User: Which surface of the target does this antibody Fv cover? The target is a bacterial DUF433 domain-containing protein: MPIMATATLDWSDCPLVEVIPGKVSGAPLLKNTRLPVEAITGNYDAFREEGLSPDEAIAETLDCYPEAGLDAIKAILSYRAAHQFQAQL

The starting binder is: VH: QVQLVQSGAEVKKPGASVKVSCKASGYTFDYFHMHWVRQAPGQGLEWMGTINPDSGYTNYAQKFQGRVSMTRDTSTSTVYMELSSLRYEDTAVYYCAREADPGGSRFGYLPLFALAYWGQGTLVTVSS VL: QSVLTQPASVSGSPGQSITISCTGTSSYFAKRKYVSWYQQHPGKAPKLMIYEVSKRPSGVSSRFSGSKSGNTASLTISGLQAEDEADYYCFSKVGTKVLVFGGGTKLTVL

Backbone model:
Amino acid sequence: MPIMATATLDWSDCPLVEVIPGKVSGAPLLKNTRLPVEAITGNYDAFREEGLSPDEAIAETLDCYPEAGLDAIKAILSYRAAHQFQAQL
Amino acid sequence: QVQLVQSGAEVKKPGASVKVSCKASGYTFDYFHMHWVRQAPGQGLEWMGTINPDSGYTNYAQKFQGRVSMTRDTSTSTVYMELSSLRYEDTAVYYCAREADPGGSRFGYLPLFALAYWGQGTLVTVSS
Amino acid sequence: QSVLTQPASVSGSPGQSITISCTGTSSYFAKRKYVSWYQQHPGKAPKLMIYEVSKRPSGVSSRFSGSKSGNTASLTISGLQAEDEADYYCFSKVGTKVLVFGGGTKLTVL
Repeated sequence: MPIMATATLDWSDCPLVEVIPGKVSGAPLLKNTRLPVEAITGNYDAFREEGLSPDEAIAETLDCYPEAGLDAIKAILSYRAAHQFQAQL
Repeated sequence: QVQLVQSGAEVKKPGASVKVSCKASGYTFDYFHMHWVRQAPGQGLEWMGTINPDSGYTNYAQKFQGRVSMTRDTSTSTVYMELSSLRYEDTAVYYCAREADPGGSRFGYLPLFALAYWGQGTLVTVSS
Repeated sequence: QSVLTQPASVSGSPGQSITISCTGTSSYFAKRKYVSWYQQHPGKAPKLMIYEVSKRPSGVSSRFSGSKSGNTASLTISGLQAEDEADYYCFSKVGTKVLVFGGGTKLTVL
């Protein structure tokens, strides 16, 4: 199985995301945390690939990162969906 | 060389509290959840709870809600478990255990709910 | 509420294969891959043998394997050796924020 090299999404317009030089190697983070946004999106995608429904995958992601909160997880996933899909059109 | 070194044995009376420490070394302390597990003499393993050292977020087994407190001190790479209102049946060996490393290039920290590294255990004896 | 049920004891002779079961009751347990197995020798801390149902940590013998079907997870030890005599525990997340050990299985090597 090849390592998933996900194209970097531009998070600069997402109000919940910050990039801080030197913190987690400059990765986009959920604000006021060390949690990379990619941990949220990538693990959600992995749970979906395991056969979990969208609601189940969100719940499992929240259970792994409860400090993120449900609303933030949903907002991150919605932002990604809006920006990945729109770029194709 | 991940190491988890726990504080020494304790003898307590019913109604007292005990605070067990677990000093971590050999890895980046705040990257992995730490669990507490106890084992009464001759009995099986019992999960007590977990702490995320980065955020301080805790999840306690329902049995211990209201009596257990898990904290950490990132400056000393140490987690603590405090159990209050001790009862005779709280006599047990208490272990700290660190989450497994997910390995590979998985997306950041991921709890696997698997306990890869264990402290040596701390015997807490509750007697009158 | 959620309980992981293991047989109290199993036995086998050197060279044989044995299987230890771990049976849950929830659909969450059946659907997820949060199963790990621990070996514990007398007086020692437990050792992780299997995680995520079937993965072995570095340094664990390939004689140890894991599987899961529906509500039953299994630890299989092939080529049984005297040093495999120990207590074995399964551990799983069986619901949101709910983590439990099985009751434990004493393996005797005859």

Advisor: It covers a largely helical, acidic surface and the neighboring loops. The light chain faces the target's Glu56, Glu60 and Asp63, while the heavy chain reaches Arg34, Glu38, Asn43 and the stretch from Cys64 to Glu67. Numbering is sequential along each chain. All structures and binding effects here are computed, not measured.

User: How does the candidate with heavy-chain Y57R/R106Y and light-chain Y34D compare with its parent, the best design so far?

Advisor: It ranks far lower. In the parent, heavy-chain Tyr57 rests on the target's Pro66, Arg106 grazes Asn43 and Ala46, and light-chain Tyr34 hydrogen-bonds to Glu60. The candidate cannot be placed reliably, so its contacts offer no explanation.

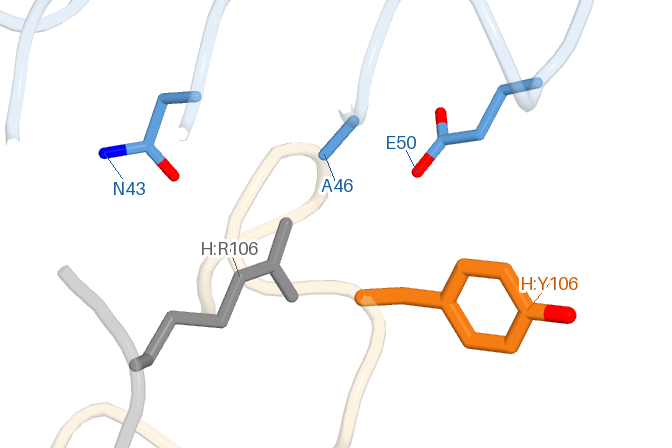
Heavy-chain R106Y is overlaid on the parent's pose near Asn43, Ala46 and Glu50, with the old side chain gray, the new one orange and target residues blue. The close-ups each come from a single predicted structure, whose polar contacts are dashed; a bond that most other predictions lack is treated as absent in the text.

User: What about heavy-chain S55H?

Advisor: It ranks about level, so the parent stays. Histidine lies against the target's Glu67 just as serine does.

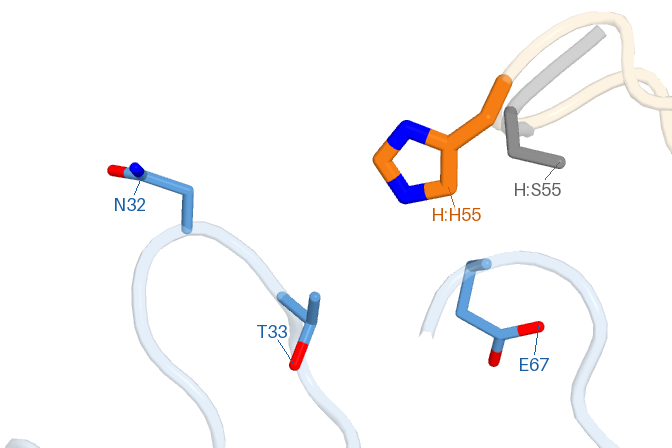
Heavy-chain S55H is overlaid near the target's Asn32, Thr33 and Glu67.

User: And heavy-chain D54N?

Advisor: This is computed to be highly favorable and becomes the parent. Aspartate only leans on the target's Arg34, whereas asparagine also hydrogen-bonds to its backbone. The amide can donate a hydrogen bond and removes a negative charge near acidic Glu67, and either may help.

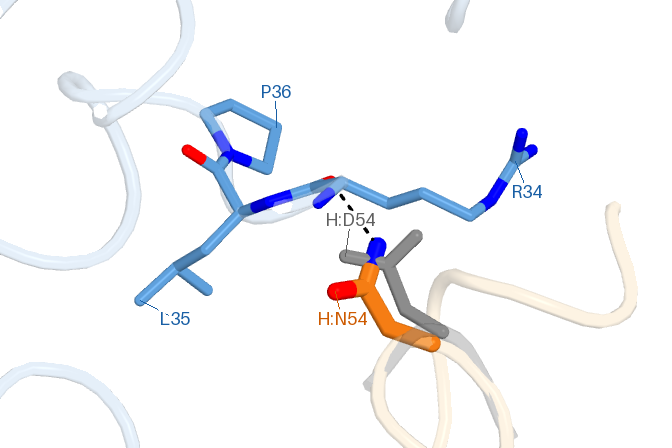
Heavy-chain D54N is overlaid near the target's Arg34, Leu35 and Pro36.

User: What does light-chain K33H do?

Advisor: It is expected to hurt badly. Histidine still touches the target's Glu50, but neighboring light-chain Arg32 loses its salt bridge there. Lysine's positive charge probably suits this acidic spot better.

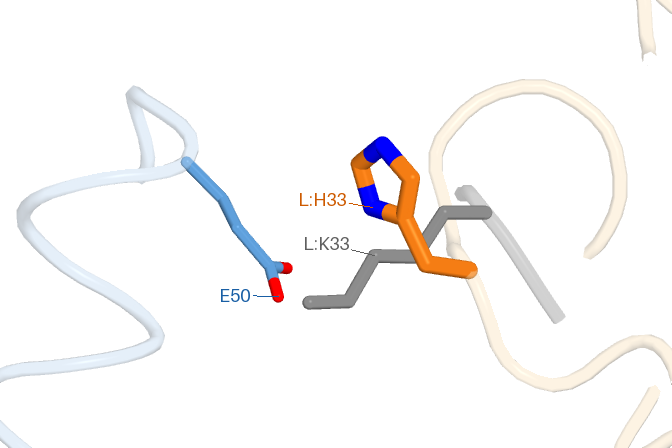
Light-chain K33H is shown with the target's Glu50.

User: How does heavy-chain Y109F fare?

Advisor: It ranks higher and is carried forward. This CDR-H3 residue keeps its contacts with the target's Pro36, Ala39 and Tyr65 and its backbone hydrogen bonds to Asn43 and Tyr65, and now reaches Val24. A ring without a hydroxyl seems to suit this nonpolar patch. Elsewhere, heavy-chain Tyr31 and Asn54 gain hydrogen bonds to the target's Ser25 and Arg34, respectively.

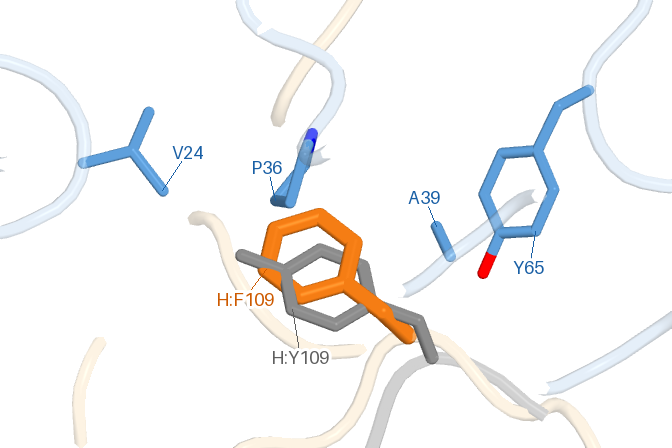
Heavy-chain Y109F is shown among the target's Val24, Pro36, Ala39 and Tyr65.

User: And next door, heavy-chain L110P?

Advisor: The calculation strongly disfavors it. Proline keeps leucine's contact with the target's Asn43 and adds Ala46, but heavy-chain Phe109 loses its backbone hydrogen bonds and its contact with Pro36. Proline's constrained backbone may reshape the loop with little in return.

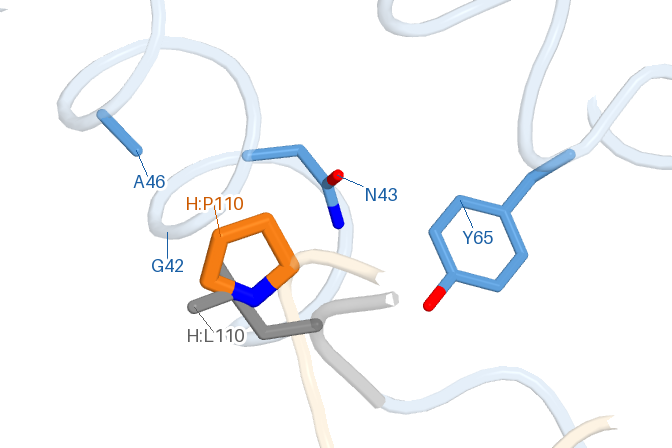
Heavy-chain L110P is shown near the target's Gly42, Asn43, Ala46 and Tyr65.

User: What about heavy-chain F109Y/L110P/L112R?

Advisor: That candidate ranks far lower. The binder shifts, and its Tyr109 only brushes the target's Asn43 and Tyr65. Pro110 extends to Phe47, while position 112 makes no lasting contact before or after.

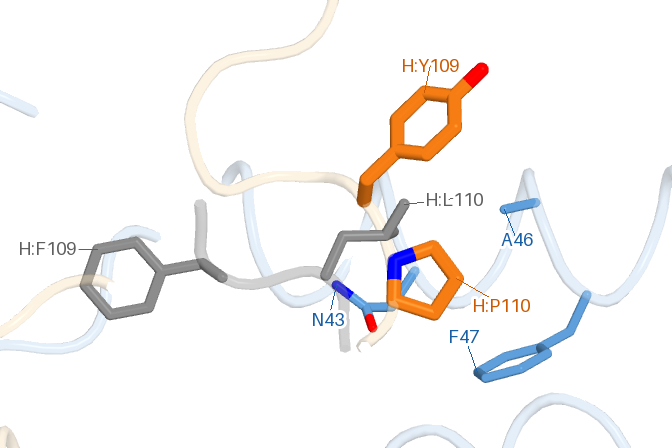
Heavy-chain F109Y/L110P is overlaid near the target's Asn43, Ala46 and Phe47.

User: And heavy-chain D30M/Y57V/F109Y?

Advisor: Together they are computed to be very unfavorable. Methionine gives up Asp30's salt bridge with the target's Arg34, and Tyr109 loses side-chain contact with Val24 and Tyr65. Valine retains the Pro66 and Glu67 contacts. Either loss could contribute.

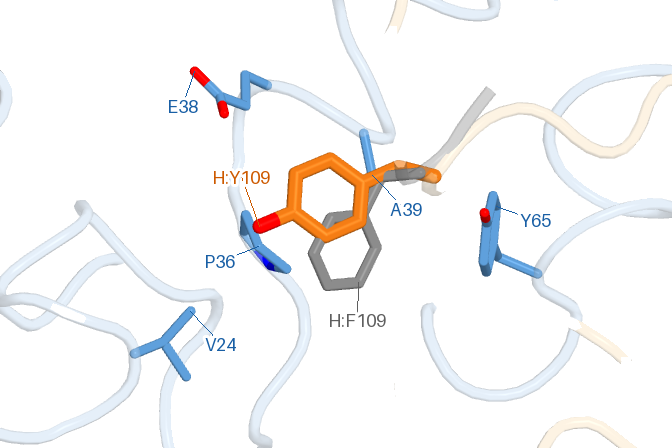
Heavy-chain F109Y is shown with the target's Val24, Pro36, Glu38, Ala39 and Tyr65.

User: What happens with heavy-chain F113S and light-chain K31E/T96G?

Advisor: The set is expected to hurt greatly. The pose moves, heavy-chain position 113 leaves the target's Cys64, and light-chain position 31 loses its salt bridge with Glu56. Position 96 still skims Asp63. Charge repulsion and the missing ring are plausible causes, but cannot be separated.

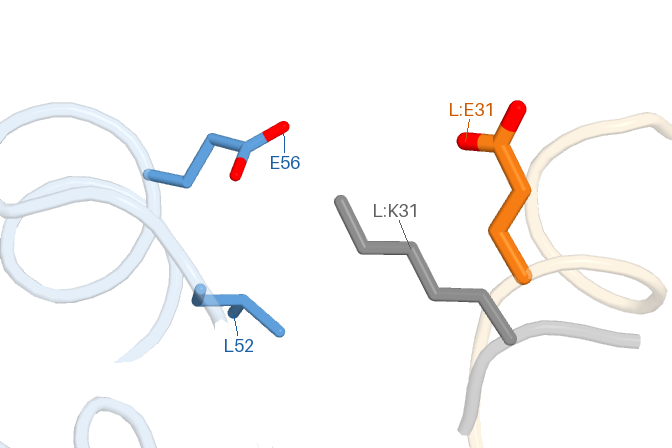
Light-chain K31E is shown near the target's Leu52 and Glu56.

User: How about heavy-chain F109H?

Advisor: It ranks far below the parent. Histidine keeps the backbone hydrogen bonds, but its ring loses touch with the target's Val24 and Tyr65. As with tyrosine, a more polar ring appears to fit less well.

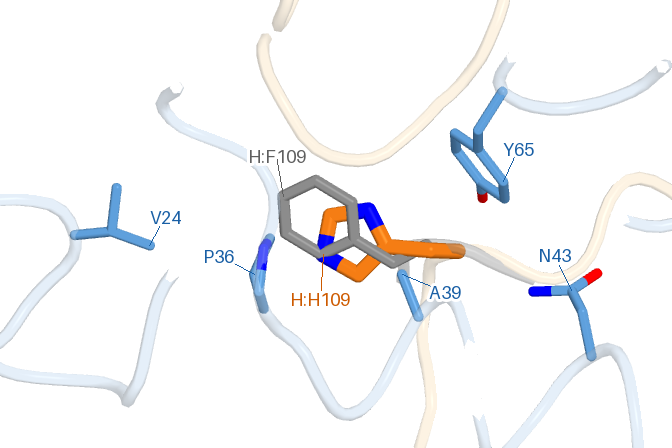
Heavy-chain F109H is shown with the target's Val24, Pro36, Ala39, Asn43 and Tyr65.

User: And heavy-chain N54R?

Advisor: This is heavily disfavored by the calculation. Arginine still bonds to the backbone of the target's Arg34 and reaches Leu35, but loses asparagine's other hydrogen bond to Arg34. Placing like charges together probably adds a cost.

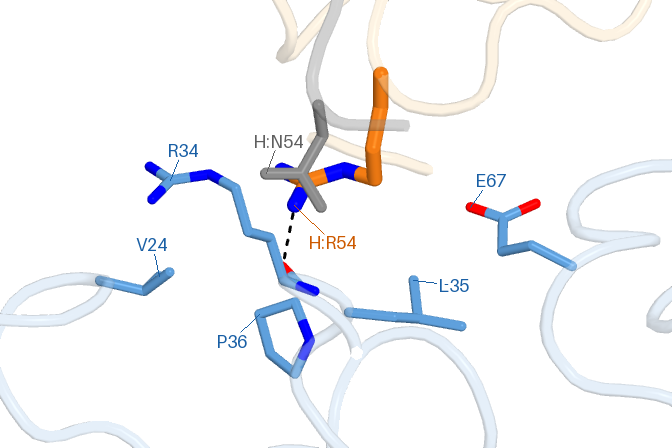
Heavy-chain N54R is shown near the target's Val24, Arg34, Leu35, Pro36 and Glu67.

User: What does heavy-chain L110Y do?

Advisor: It is computed to be roughly neutral and is not kept. Tyrosine adds the target's Ala46 to the Asn43 contact, while heavy-chain Tyr31 loses its bond to Ser25. There seems to be room for a ring here, without a clear reward.

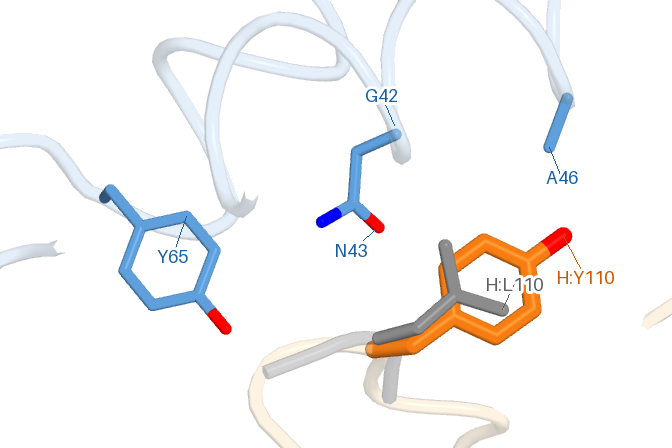
Heavy-chain L110Y is shown near the target's Gly42, Asn43, Ala46 and Tyr65.

User: What of heavy-chain Y31Q/F107L with light-chain Y28N?

Advisor: The candidate ranks much lower. Heavy-chain Gln31 loses the hydrogen bond to the target's Ser25, Leu107 keeps Pro36 but drops Glu38, and light-chain Asn28 lets go of Glu60. The smaller side chains may lack the reach of the rings, though none is tested alone.

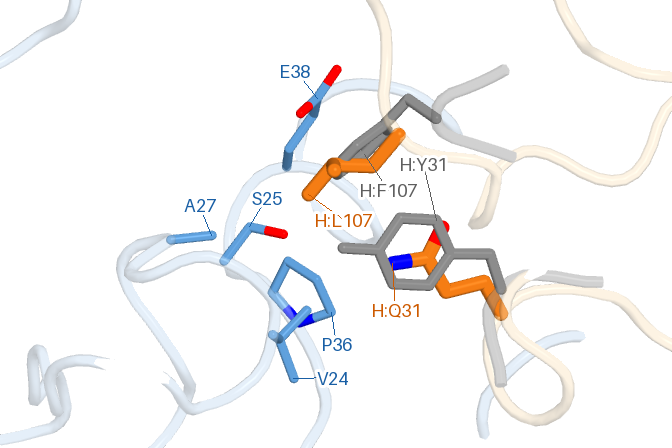
Heavy-chain Y31Q/F107L is shown near the target's Val24, Ser25, Ala27, Pro36 and Glu38.

User: And light-chain K31N?

Advisor: It is expected to make little difference, and the parent stays. The salt bridge with the target's Glu56 gives way to a faint touch on Glu50, suggesting that this bridge is dispensable.

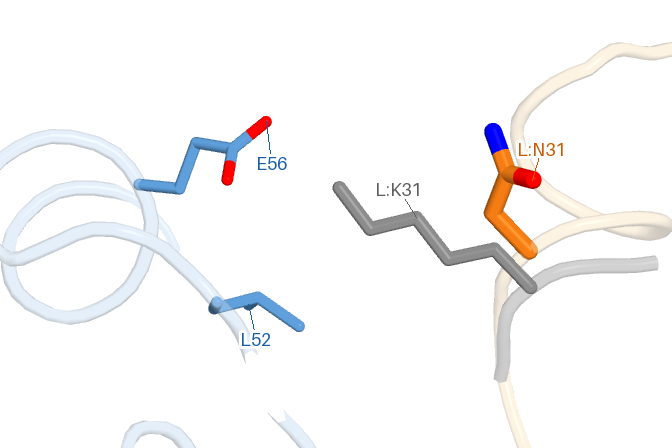
Light-chain K31N is shown with the target's Leu52 and Glu56.

User: What about heavy-chain N54T with light-chain Y28H/T96I?

Advisor: The combination is computed to be strongly unfavorable. Heavy-chain Thr54 touches the target's Arg34 without asparagine's hydrogen bonds. Light-chain His28 keeps the bond to Glu60, and Ile96 settles against Glu60 and Asp63. The lost bonds are a likely contributor.

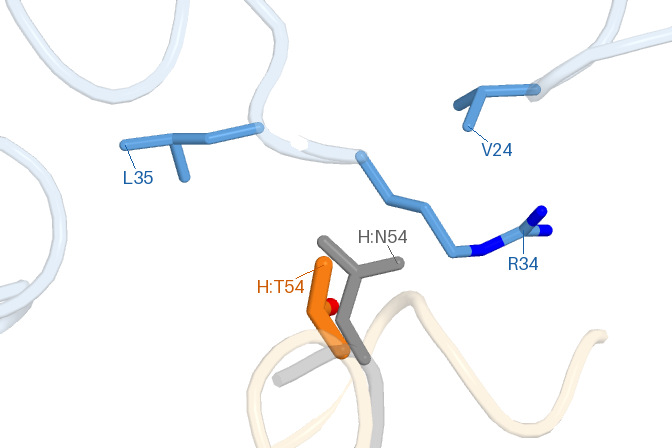
Heavy-chain N54T is shown near the target's Val24, Arg34 and Leu35.

User: And heavy-chain F107M/L110N with light-chain K93R?

Advisor: It ranks far lower. Light-chain Arg93 preserves the salt bridges to the target's Glu60 and Asp63, and heavy-chain Asn110 still meets Asn43. However, heavy-chain Met107 loses Pro36 and the binder shifts, with no single mutation clearly responsible.

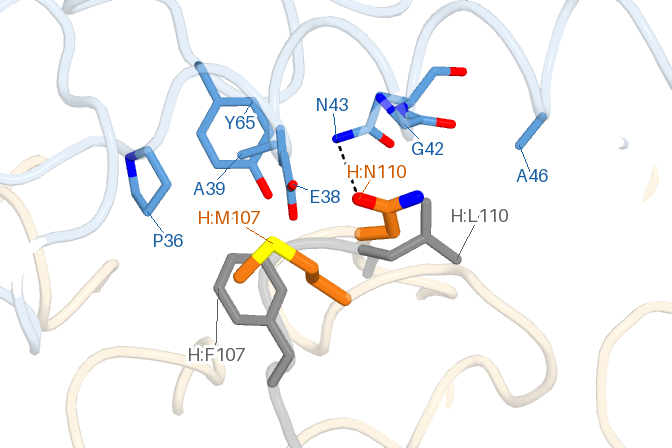
Heavy-chain F107M/L110N is shown with the target's Pro36, Glu38, Ala39, Asn43 and Ala46.

User: How does heavy-chain F29L/L110P/P111R fare?

Advisor: The calculation favors it, making it the parent. Heavy-chain Phe109 loses its backbone hydrogen bonds, as with L110P alone, but now Arg111 bonds to the target's Asn43 through its own backbone, which proline cannot do as a donor. Pro110 adds Ala46 and Phe113 gains Phe47, while position 29 stays off the target. The rearranged loop may compensate, but the credit belongs to the whole set.

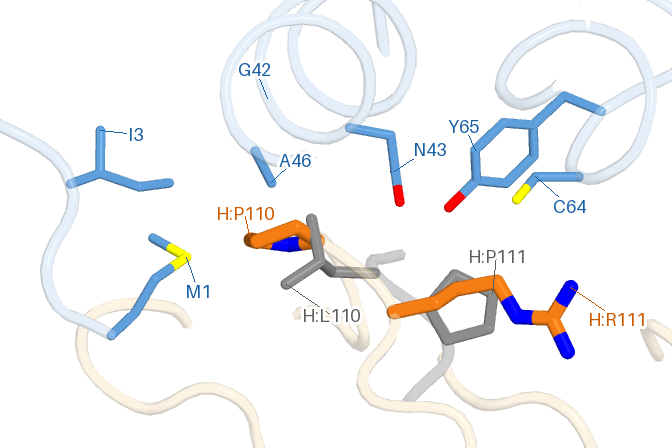
Heavy-chain L110P/P111R is shown near the target's Gly42, Asn43, Ala46, Cys64 and Tyr65.

User: And light-chain K31T?

Advisor: It is expected to hurt considerably. The salt bridge to the target's Glu56 disappears, but asparagine loses it harmlessly in the previous parent, so that is an incomplete explanation. Heavy-chain Phe109 and Phe113 also lose the target's Pro36 and Phe47, hinting at a wider disturbance.

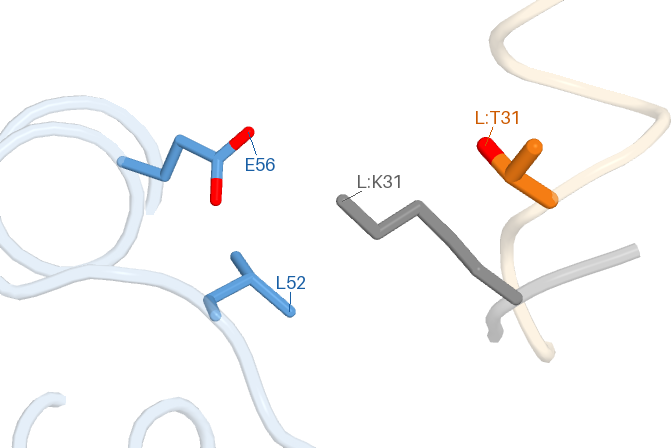
Light-chain K31T is shown beside the target's Leu52 and Glu56.

User: Which design comes out best, and what does this target want?

Advisor: The best carries heavy-chain F29L/D54N/Y109F/L110P/P111R and ranks far higher than the start, with a confidently predicted interface: VH: QVQLVQSGAEVKKPGASVKVSCKASGYTLDYFHMHWVRQAPGQGLEWMGTINPNSGYTNYAQKFQGRVSMTRDTSTSTVYMELSSLRYEDTAVYYCAREADPGGSRFGFPRLFALAYWGQGTLVTVSS VL: QSVLTQPASVSGSPGQSITISCTGTSSYFAKRKYVSWYQQHPGKAPKLMIYEVSKRPSGVSSRFSGSKSGNTASLTISGLQAEDEADYYCFSKVGTKVLVFGGGTKLTVL

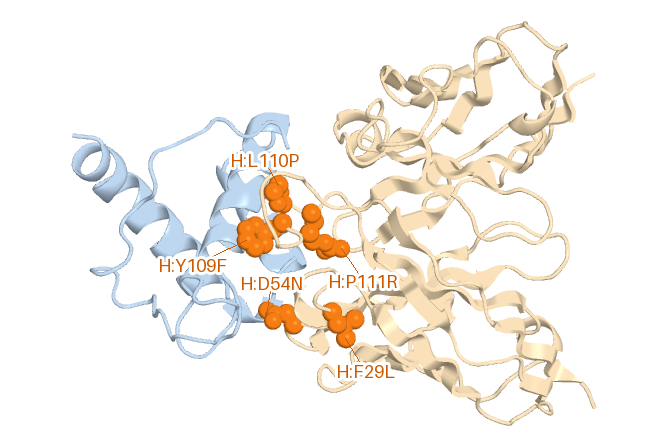
The final complex shows the target in pale blue, the binder in pale orange and the changed side chains as orange spheres.

The predictions favor a neutral amide at heavy-chain 54, hydrogen-bonding to the target's Arg34, and a nonpolar ring at heavy-chain 109, over Pro36 and Ala39. Heavy-chain Asp30 pairs with Arg34, and Phe107 and Phe113 cover Val24, Phe47 and Cys64, though these are changed only in combinations. Heavy-chain Pro110 is favored only alongside Leu29 and Arg111, whose backbone bonds to Asn43.

On the light chain, the modelled interface sets positive side chains at 32, 33, 93 and 97 against the target's Glu50, Glu60 and Asp63, with Tyr28 hydrogen-bonding to Glu60.

The predictions argue against aspartate or arginine at heavy-chain 54, polar rings at 109 and proline at 110 on its own. On the light chain, they disfavor histidine at 33 and threonine at 31.